# Designing a helical minibinder against ENY2

The target is ENY2, a small transcription and mRNA export factor, here from a flowering plant. The site is a mostly helical surface where hydrophobic side chains lie among charged ones.

Target sequence: MKHSVNRPPTPDGAEDQGNEPILQEIINIKLIESGEKERLMEMLRERLIECGWKDEMKALCRAYVKKKGRNNVTVDDLVHLITPKGRASVPDSVKAELLQRIRSFLTSAAL

Starting binder, 76 residues: MEEKKGKKPKKPKKRIYDQIYDELLFQQLLEGAKILVELKAGEDGSSEEEIKKAKKKLKKKIKKILKKFFKKKKKD

Here is the predicted structure of the unmutated complex.
């Protein structure tokens, strides 16, 4: 057995062990079927609106379009602009609340 | 252990719940970008079909952008 280097990448034969994508999919299905994913999305949306995150992203996009000119801006440009800023702008309290809800769901679903 | 016993196994960083969090936040970003596409299309008088195409194209672009972020993580 090769413990040498973290388990030779057993090709697809490790479908059961390194199958984080499969586990993630199962959890996603459970989130959807239970309605919890929708509840989490709604909670996240509310919190992001309350803290001004959505208004901030919108203002960034509008300022960029005004600066570059409407004809010189693509949707791709806007996505590149707001993605890193949007991830960085989530208040720690909102992130913690969301993660706590996810953790509670996984615990109660015996996952 | 500490009361919060949240002491997960070892690799605590990219746990399942962190991945779910990233996905949920990505959906919020995607929703925001879709709104911008709808606003632009509405101002241009685009049909529902044109808006649908634009949303599909946007979804692919956002996916590419996120892949670049994940690749950066992989190259670390």
């Amino acid at each position: 057995m090769k413990h040498s280097v973290n388990r030779p990448p057993t090709p697809d034969g490790a479908e059961d062990q390194g199958n984080e994508p499969i586990l993630q999919e199962i959890i996603n299905i459970k989130l959807i079927e239970s309605g919890e994913k929708e509840r989490l999305m709604e909670m996240l949306r509310e919190r992001l609106i309350e803290c001004g995150w959505k208004d901030e992203m919108k203002a960034l996009c509008r300022a960029y379009v005004k600066k570059k000119g409407r004809n010189n801006v693509t949707v791709d440009d806007l996505v590149h602009l707001i993605t890193p800023k949007g991830r960085a702008s989530v208040p720690d309290s909102v992130k913690a609340e969301l993660l706590q809800r996810i953790r509670s769901f996984l615990t109660s679903a015996a996952l | 252990m500490e009361e919060k016993k949240g002491k997960k196994p070892k690799k605590p960083k990219k746990r399942i719940y962190d991945q779910i969090y990233d996905e949920l936040l990505f959906q919020q970003l995607l929703e925001g970008a879709k709104i911008l596409v709808e606003l632009k299309a509405g101002e241009d008088g685009s049909s529902e079909e044109e808006i649908k195409k634009a949303k599909k194209k946007l979804k692919k672009k956002i996916k590419k952008i996120l892949k670049k972020f994940f690749k950066k993580k992989k190259k670390d």

All structures and binding effects here are a prediction model's estimates, not measurements. Each design is compared with the reference, the best design so far. Mutations are always in the binder, and the residues they contact belong to the target.

## 1. Positions 18 and 65

Here aspartate 18 to leucine (helix 2) and isoleucine 65 to asparagine (helix 3) are examined. The starting binder has no reliable pose, so their original contacts are unknown. Predicted binding is essentially unaffected. The pose stays uncertain, and neither mutation is kept.

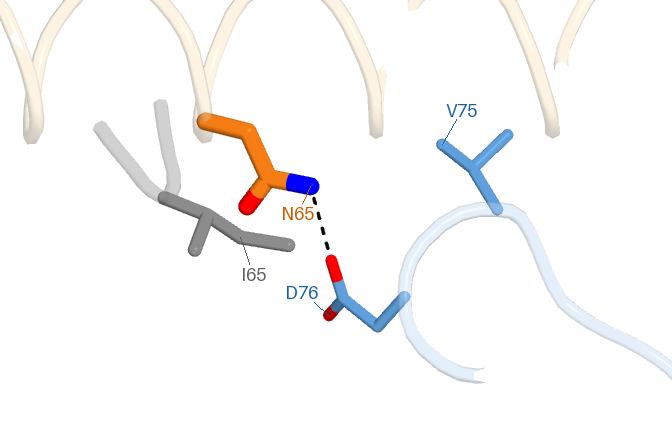
Isoleucine 65 to asparagine near Val75 and Asp76, with the old binder overlaid on the new pose (old side chain gray, new orange, target blue). Dashes in these pictures mark polar contacts in a single prediction; the discussion ignores those that don't recur across predictions.

## 2. Positions 17, 19, 21 and 58

This design combines tyrosine 17 to leucine, glutamine 19 to threonine and tyrosine 21 to phenylalanine in helix 2 with leucine 58 to alanine in helix 3, all without known contacts. The set seems inconsequential for predicted binding. No dependable pose emerges, and the starting binder remains the reference.

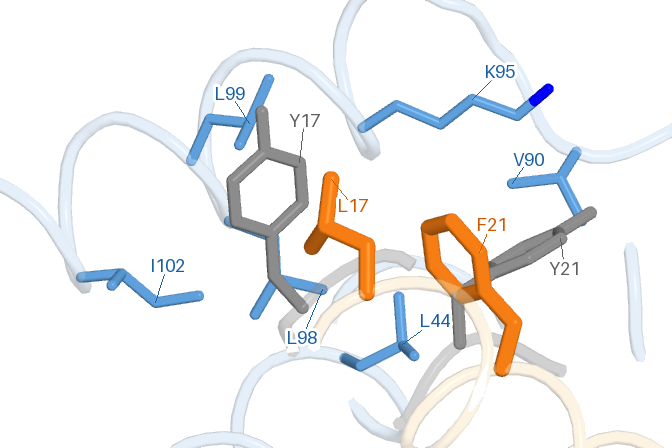
Tyrosine 17 to leucine and tyrosine 21 to phenylalanine near Leu44, Leu98 and Ile102, with the old binder overlaid on the new pose.

## 3. Position 32

Glycine 32 to leucine changes a helix 2 residue with no assignable partners. Incorporating it is predicted to boost affinity, and this becomes the reference. The binder now docks, with Leu32 against Trp53, Met57, Lys58 and Ile82. Leucine probably fills a hydrophobic patch that glycine cannot reach, and may also steady the helix.

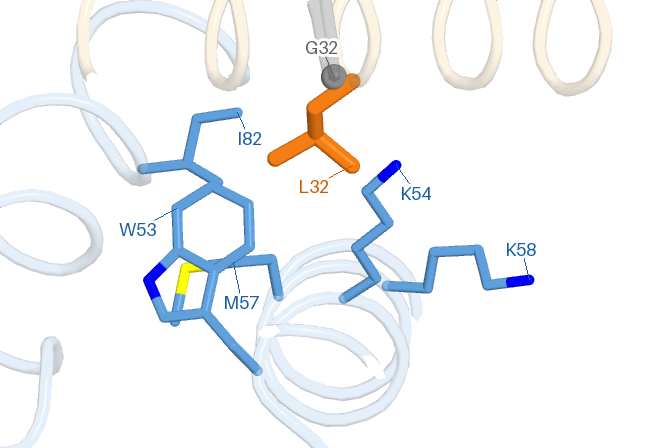
Glycine 32 to leucine among Trp53, Met57, Lys58 and Ile82.

## 4. Positions 25, 28, 62 and 65

Here we examine leucine 25 to lysine, glutamine 28 to glutamate, isoleucine 62 to valine and isoleucine 65 to threonine. Leu25 contacts Arg87 and Val90, while Gln28 meets Met41, Leu44, Arg45 and Leu48. Both isoleucines touch Val79, and Ile65 also reaches His80 and Thr83.

Predicted binding is greatly diminished, so the reference stays. The pose becomes unreliable, plausibly because charges enter largely nonpolar surroundings while helix 3 loses packing, though no single mutation can be blamed.

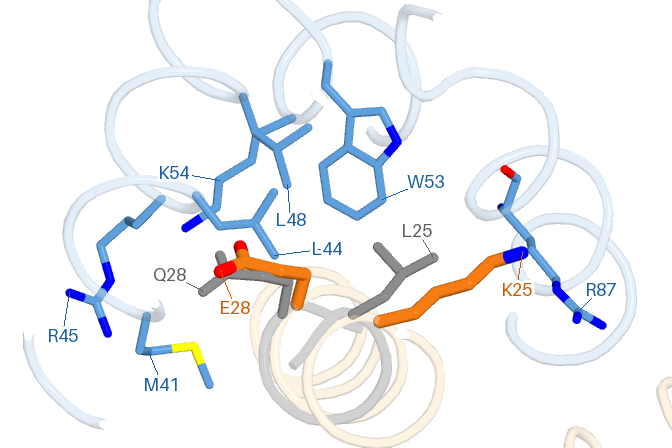
Glutamine 28 to glutamate and leucine 25 to lysine near Met41, Leu44 and Arg87, overlaid on the reference pose.

## 5. Position 29

Leucine 29 to glutamine replaces a helix 2 side chain resting on Trp53 and Thr83. It seems unfavorable to predicted binding and is dropped. Gln29 touches Trp53 and Ile82, but the pose shifts and binder Leu32 loses Ile82. A polar amide probably suits this greasy patch less well.

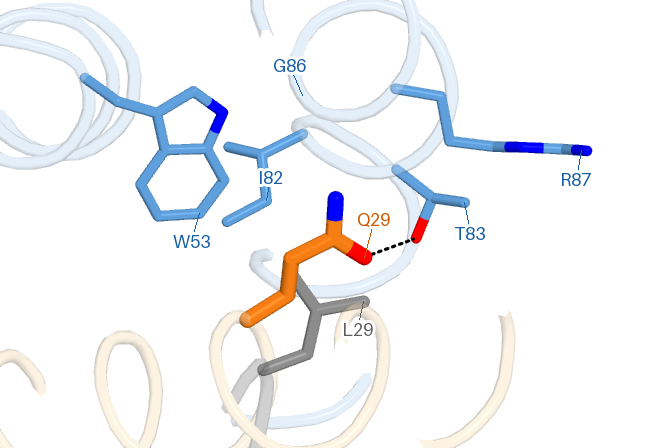
Leucine 29 to glutamine beside Trp53, Ile82 and Thr83.

## 6. Positions 17, 21, 34 and 35

The mutations are tyrosine 17 to leucine, tyrosine 21 to phenylalanine, lysine 34 to leucine and isoleucine 35 to glutamate. Tyr17 lies against Ile102, Arg103 and Leu106, and Tyr21 against Lys95, Leu98 and Leu99. Lys34 has no lasting partner, and Ile35 grazes Lys58.

Incorporating all four is predicted to boost affinity greatly, giving a new reference. Glu35 forms salt bridges with Lys54 and Lys58, Phe21 contacts Leu44, Lys95 and Leu98, and Leu17 keeps Ile102 and Arg103. Leu34 makes no steady contact. Charge matching and hydrophobic fit may both contribute. The same tyrosine replacements brought no gain in design 2, so any benefit may require an already docked binder.

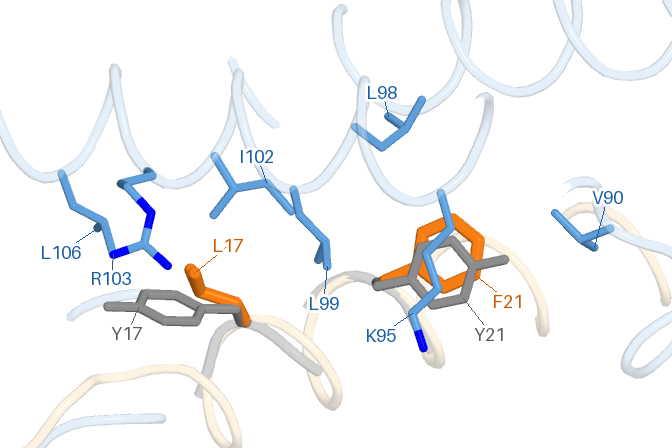
Tyrosine 17 to leucine and tyrosine 21 to phenylalanine near Lys95, Leu98, Ile102 and Arg103.

## 7. Positions 40 and 58

Here lysine 40 to isoleucine and leucine 58 to alanine are examined. Lys40 brushes Arg70, Val73 and Val75, while Leu58 sits on Val75. Predicted binding is enhanced, and both carry forward. Ile40 only skims Leu78 and Ala58 has no steady partner, so new contacts do not explain the gain. Removing a positive charge near Arg70 might help.

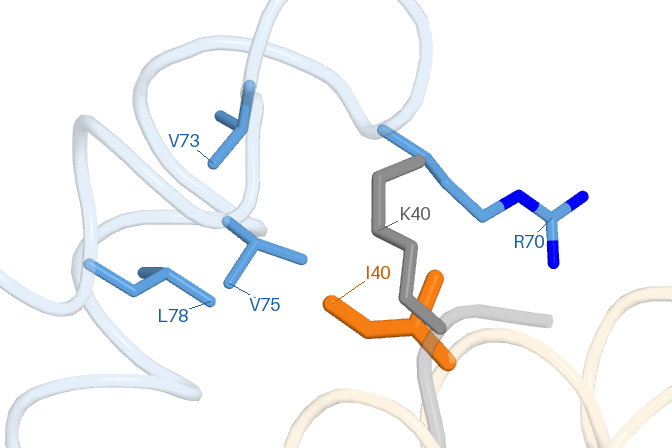
Lysine 40 to isoleucine near Arg70, Val75 and Leu78.

## 8. Position 66

Leucine 66 to phenylalanine alters a helix 3 contact with Val79 and Thr83. It seems highly unfavorable to predicted binding and is not kept. Phe66 finds no stable partner, and binder Phe69 loses His80, Pro84 and its backbone hydrogen bond to Arg87. The ring probably fits poorly and disturbs how helix 3 sits.

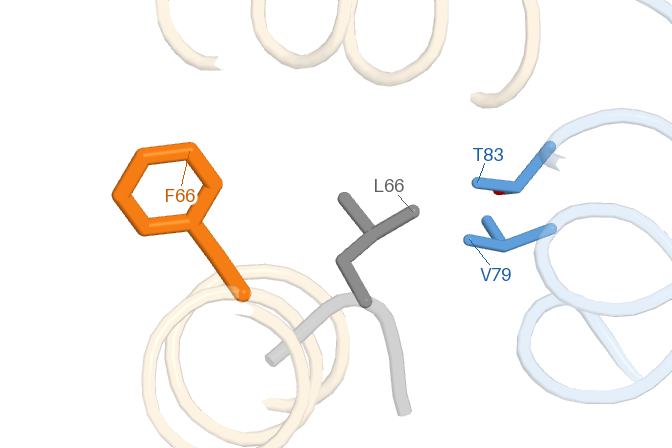
Leucine 66 to phenylalanine beside Val79 and Thr83.

## 9. Positions 26 and 66

Phenylalanine 26 to aspartate, at a position without steady target contact, joins leucine 66 to phenylalanine, at the Val79 and Thr83 contact. Incorporating both is predicted to reduce affinity sharply, leaving the reference unchanged. Asp26 pairs with Arg87, but Phe66 touches only Thr83. The new salt bridge apparently cannot compensate.

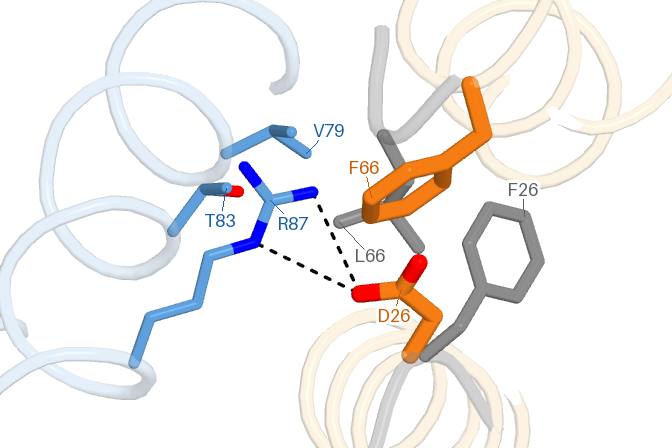
Phenylalanine 26 to aspartate and leucine 66 to phenylalanine near Val79, Thr83 and Arg87.

## 10. Positions 21, 25, 43 and 72

Here we examine phenylalanine 21 to asparagine, leucine 25 to arginine, glutamate 43 to arginine and lysine 72 to arginine. Phe21 contacts Leu44, Lys95 and Leu98, and Leu25 contacts Arg87 and Val90. Glu43 lightly touches Arg70, and Lys72, in a loop, has no steady partner.

Predicted binding is greatly diminished, and the set is discarded. No reliable pose remains, perhaps because two hydrophobic contacts turn polar and new arginines approach the target's own.

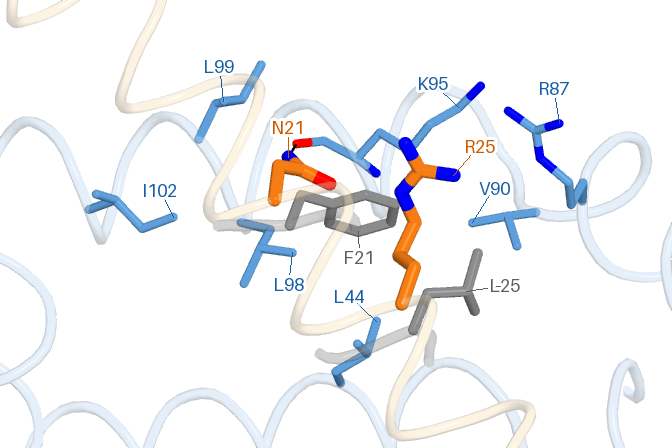
Phenylalanine 21 to asparagine and leucine 25 to arginine near Leu44, Arg87, Val90 and Leu98.

## 11. Positions 12, 19, 24 and 28

This design has proline 12 to tyrosine, glutamine 19 to histidine, leucine 24 to arginine and glutamine 28 to tryptophan. Pro12 touches Glu20, Gln19 hydrogen-bonds to Gln24, Leu24 covers Leu40 and Met41, and Gln28 nestles by Leu44 and Leu48.

The combination seems very unfavorable to predicted binding and is dropped. The pose shifts, His19 lacks the hydrogen bond, Arg24 sits near the like-charged Arg45, and Trp28 moves toward Trp53. Repulsion and excess bulk are plausible causes.

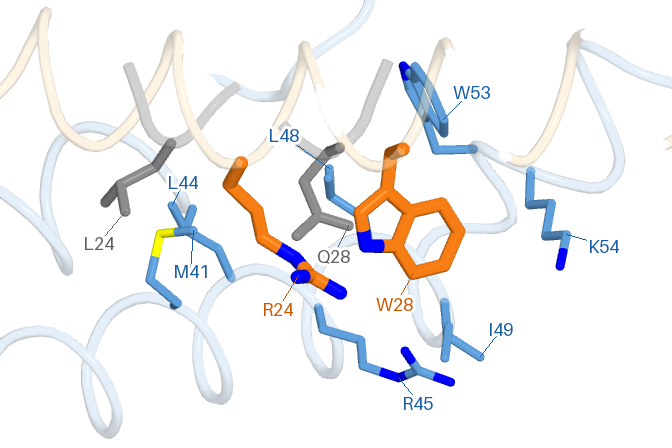
Glutamine 28 to tryptophan and leucine 24 to arginine around Met41, Arg45 and Trp53.

## 12. Positions 23, 28, 36 and 72

The mutations are glutamate 23 to alanine, glutamine 28 to tyrosine, leucine 36 to alanine and lysine 72 to aspartate. Glu23 pairs with Lys37, Gln28 lies against Met41, Leu44, Arg45 and Leu48, Leu36 touches Cys61 and Leu78, and Lys72 is free.

Incorporating them is predicted to reduce affinity steeply, so the reference holds. The salt bridge disappears, Ala36 loses Leu78, and the pose shifts. Like tryptophan, Tyr28 leaves Met41 and Leu44, suggesting that large rings fit poorly here.

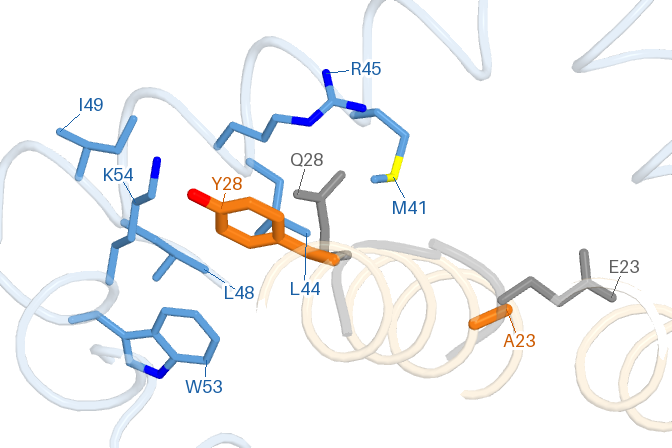
Glutamine 28 to tyrosine and glutamate 23 to alanine, with Met41, Arg45, Leu48 and Trp53.

## 13. Positions 16, 36, 61 and 69

Here isoleucine 16 to glycine, leucine 36 to glutamate, lysine 61 to tyrosine and phenylalanine 69 to leucine are examined. Ile16 contacts Leu23 and Ile27, Leu36 contacts Cys61 and Leu78, Lys61 pairs with Asp76, and Phe69 covers His80, Thr83 and Pro84.

Predicted binding is greatly diminished, and none is kept. The pose shifts, and Glu36 gains a salt bridge to Arg62 but loses Leu78. Gly16 and Leu69 give up their packing, and Tyr61 cannot supply a charge for Asp76. These losses probably add up.

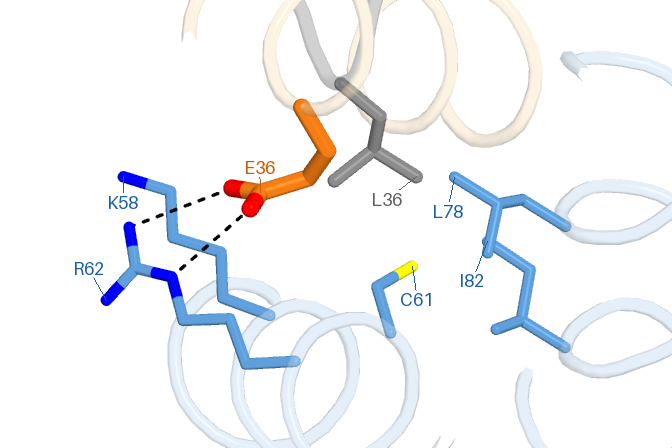
Leucine 36 to glutamate near Cys61, Arg62 and Leu78.

## 14. Positions 24, 25, 69 and 70

This design combines leucine 24 to tyrosine, leucine 25 to isoleucine, phenylalanine 69 to leucine and phenylalanine 70 to proline. Leu24 touches Leu40 and Met41, Leu25 and Phe70 touch Arg87, and Phe69 lies over His80, Thr83 and Pro84.

The set seems strongly unfavorable to predicted binding and is discarded. Tyr24 and Ile25 gain neighbors, but Leu69 and Pro70 disengage. Proline may distort the end of helix 3.

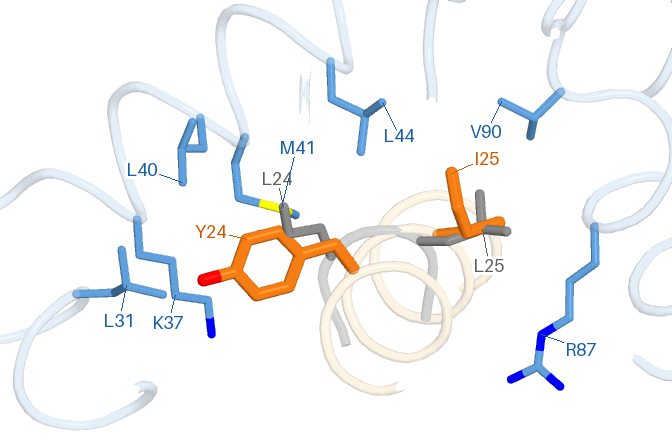
Leucine 24 to tyrosine and leucine 25 to isoleucine near Leu40, Met41, Arg87 and Val90.

## 15. Positions 69 and 73

Phenylalanine 69 to alanine accompanies lysine 73 to glutamate. Phe69 meets His80, Thr83 and Pro84, with a backbone hydrogen bond to Arg87, which the loop residue Lys73 grazes. Incorporating both is not expected to alter affinity appreciably, so the reference stays. Ala69 retains Thr83 and the hydrogen bond, and Glu73 rests against Arg87. Either the ring is dispensable or the glutamate offsets its loss.

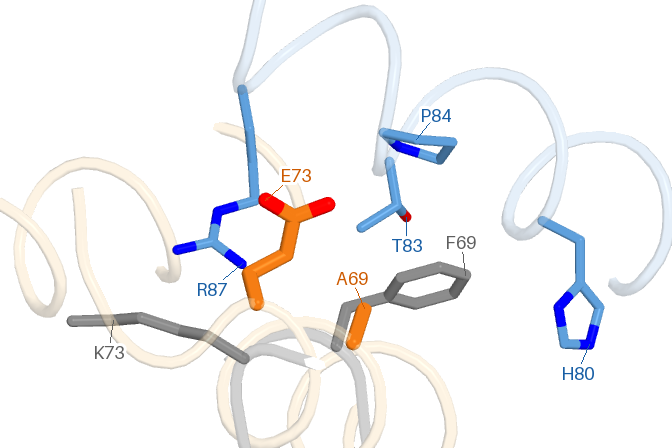
Phenylalanine 69 to alanine and lysine 73 to glutamate near His80, Thr83, Pro84 and Arg87.

## 16. Positions 26 and 27

Here phenylalanine 26 to aspartate and glutamine 27 to glutamate are examined. Phe26 has no steady target partner, and Gln27 touches Met41. Predicted binding is greatly diminished, and both are dropped. Asp26 pairs with Arg87 and Glu27 keeps Met41, yet binder Glu23 loses Lys37 and helix 3 loses contacts with Val79 and Arg87. Phe26 may support the binder's own fold, or the added acids may crowd an already acidic stretch.

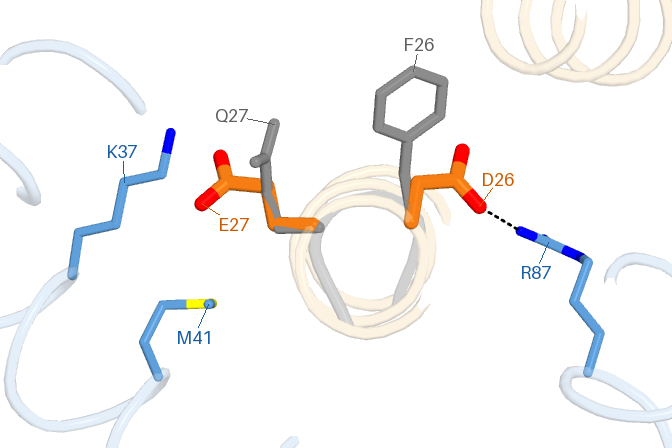
Phenylalanine 26 to aspartate and glutamine 27 to glutamate near Lys37, Met41 and Arg87.

## What ENY2 wants from a binder

Design 7 is best overall, carrying the mutations of designs 3, 6 and 7. It has a confidently modelled interface and is predicted to bind far better than the starting binder.

Final sequence: MEEKKGKKPKKPKKRILDQIFDELLFQQLLELALELVELIAGEDGSSEEEIKKAKKKAKKKIKKILKKFFKKKKKD

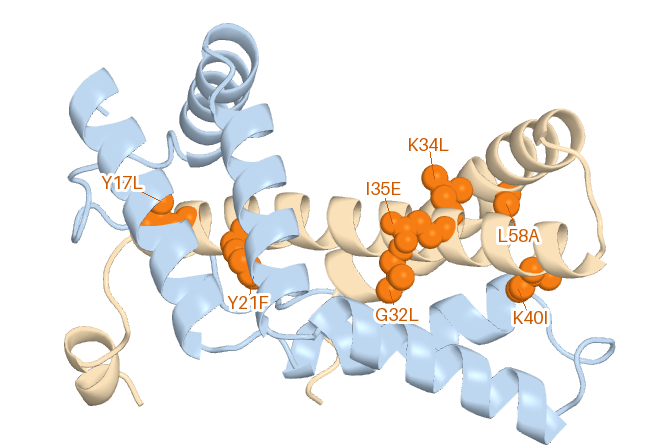
The final complex, with the target pale blue, the binder pale orange and the mutated side chains as orange spheres.

The predictions favor a hydrophobic stripe along binder helix 2. Leu32 and Leu29, by the target's Trp53, have the clearest support, since each is tested alone. Binder positions 16, 17, 20, 21, 24, 25 and 36 extend the stripe, with glutamine fitting at 28. On helix 3, aliphatic side chains at 62, 65 and 66 cover the target's Val79, with leucine preferred over phenylalanine at 66.

Around this core, the favored design matches charges: binder Asp18, Asp22, Glu23, Glu31, Glu35 and Asp44 meet target lysines and arginines, and binder Lys61 meets Asp76.

The predictions argue against polar or charged replacements in the stripe, large rings at 28 or 66, and trading hydrophobic residues at 26 or 36 for a salt bridge, although most of these warnings come from combined mutations.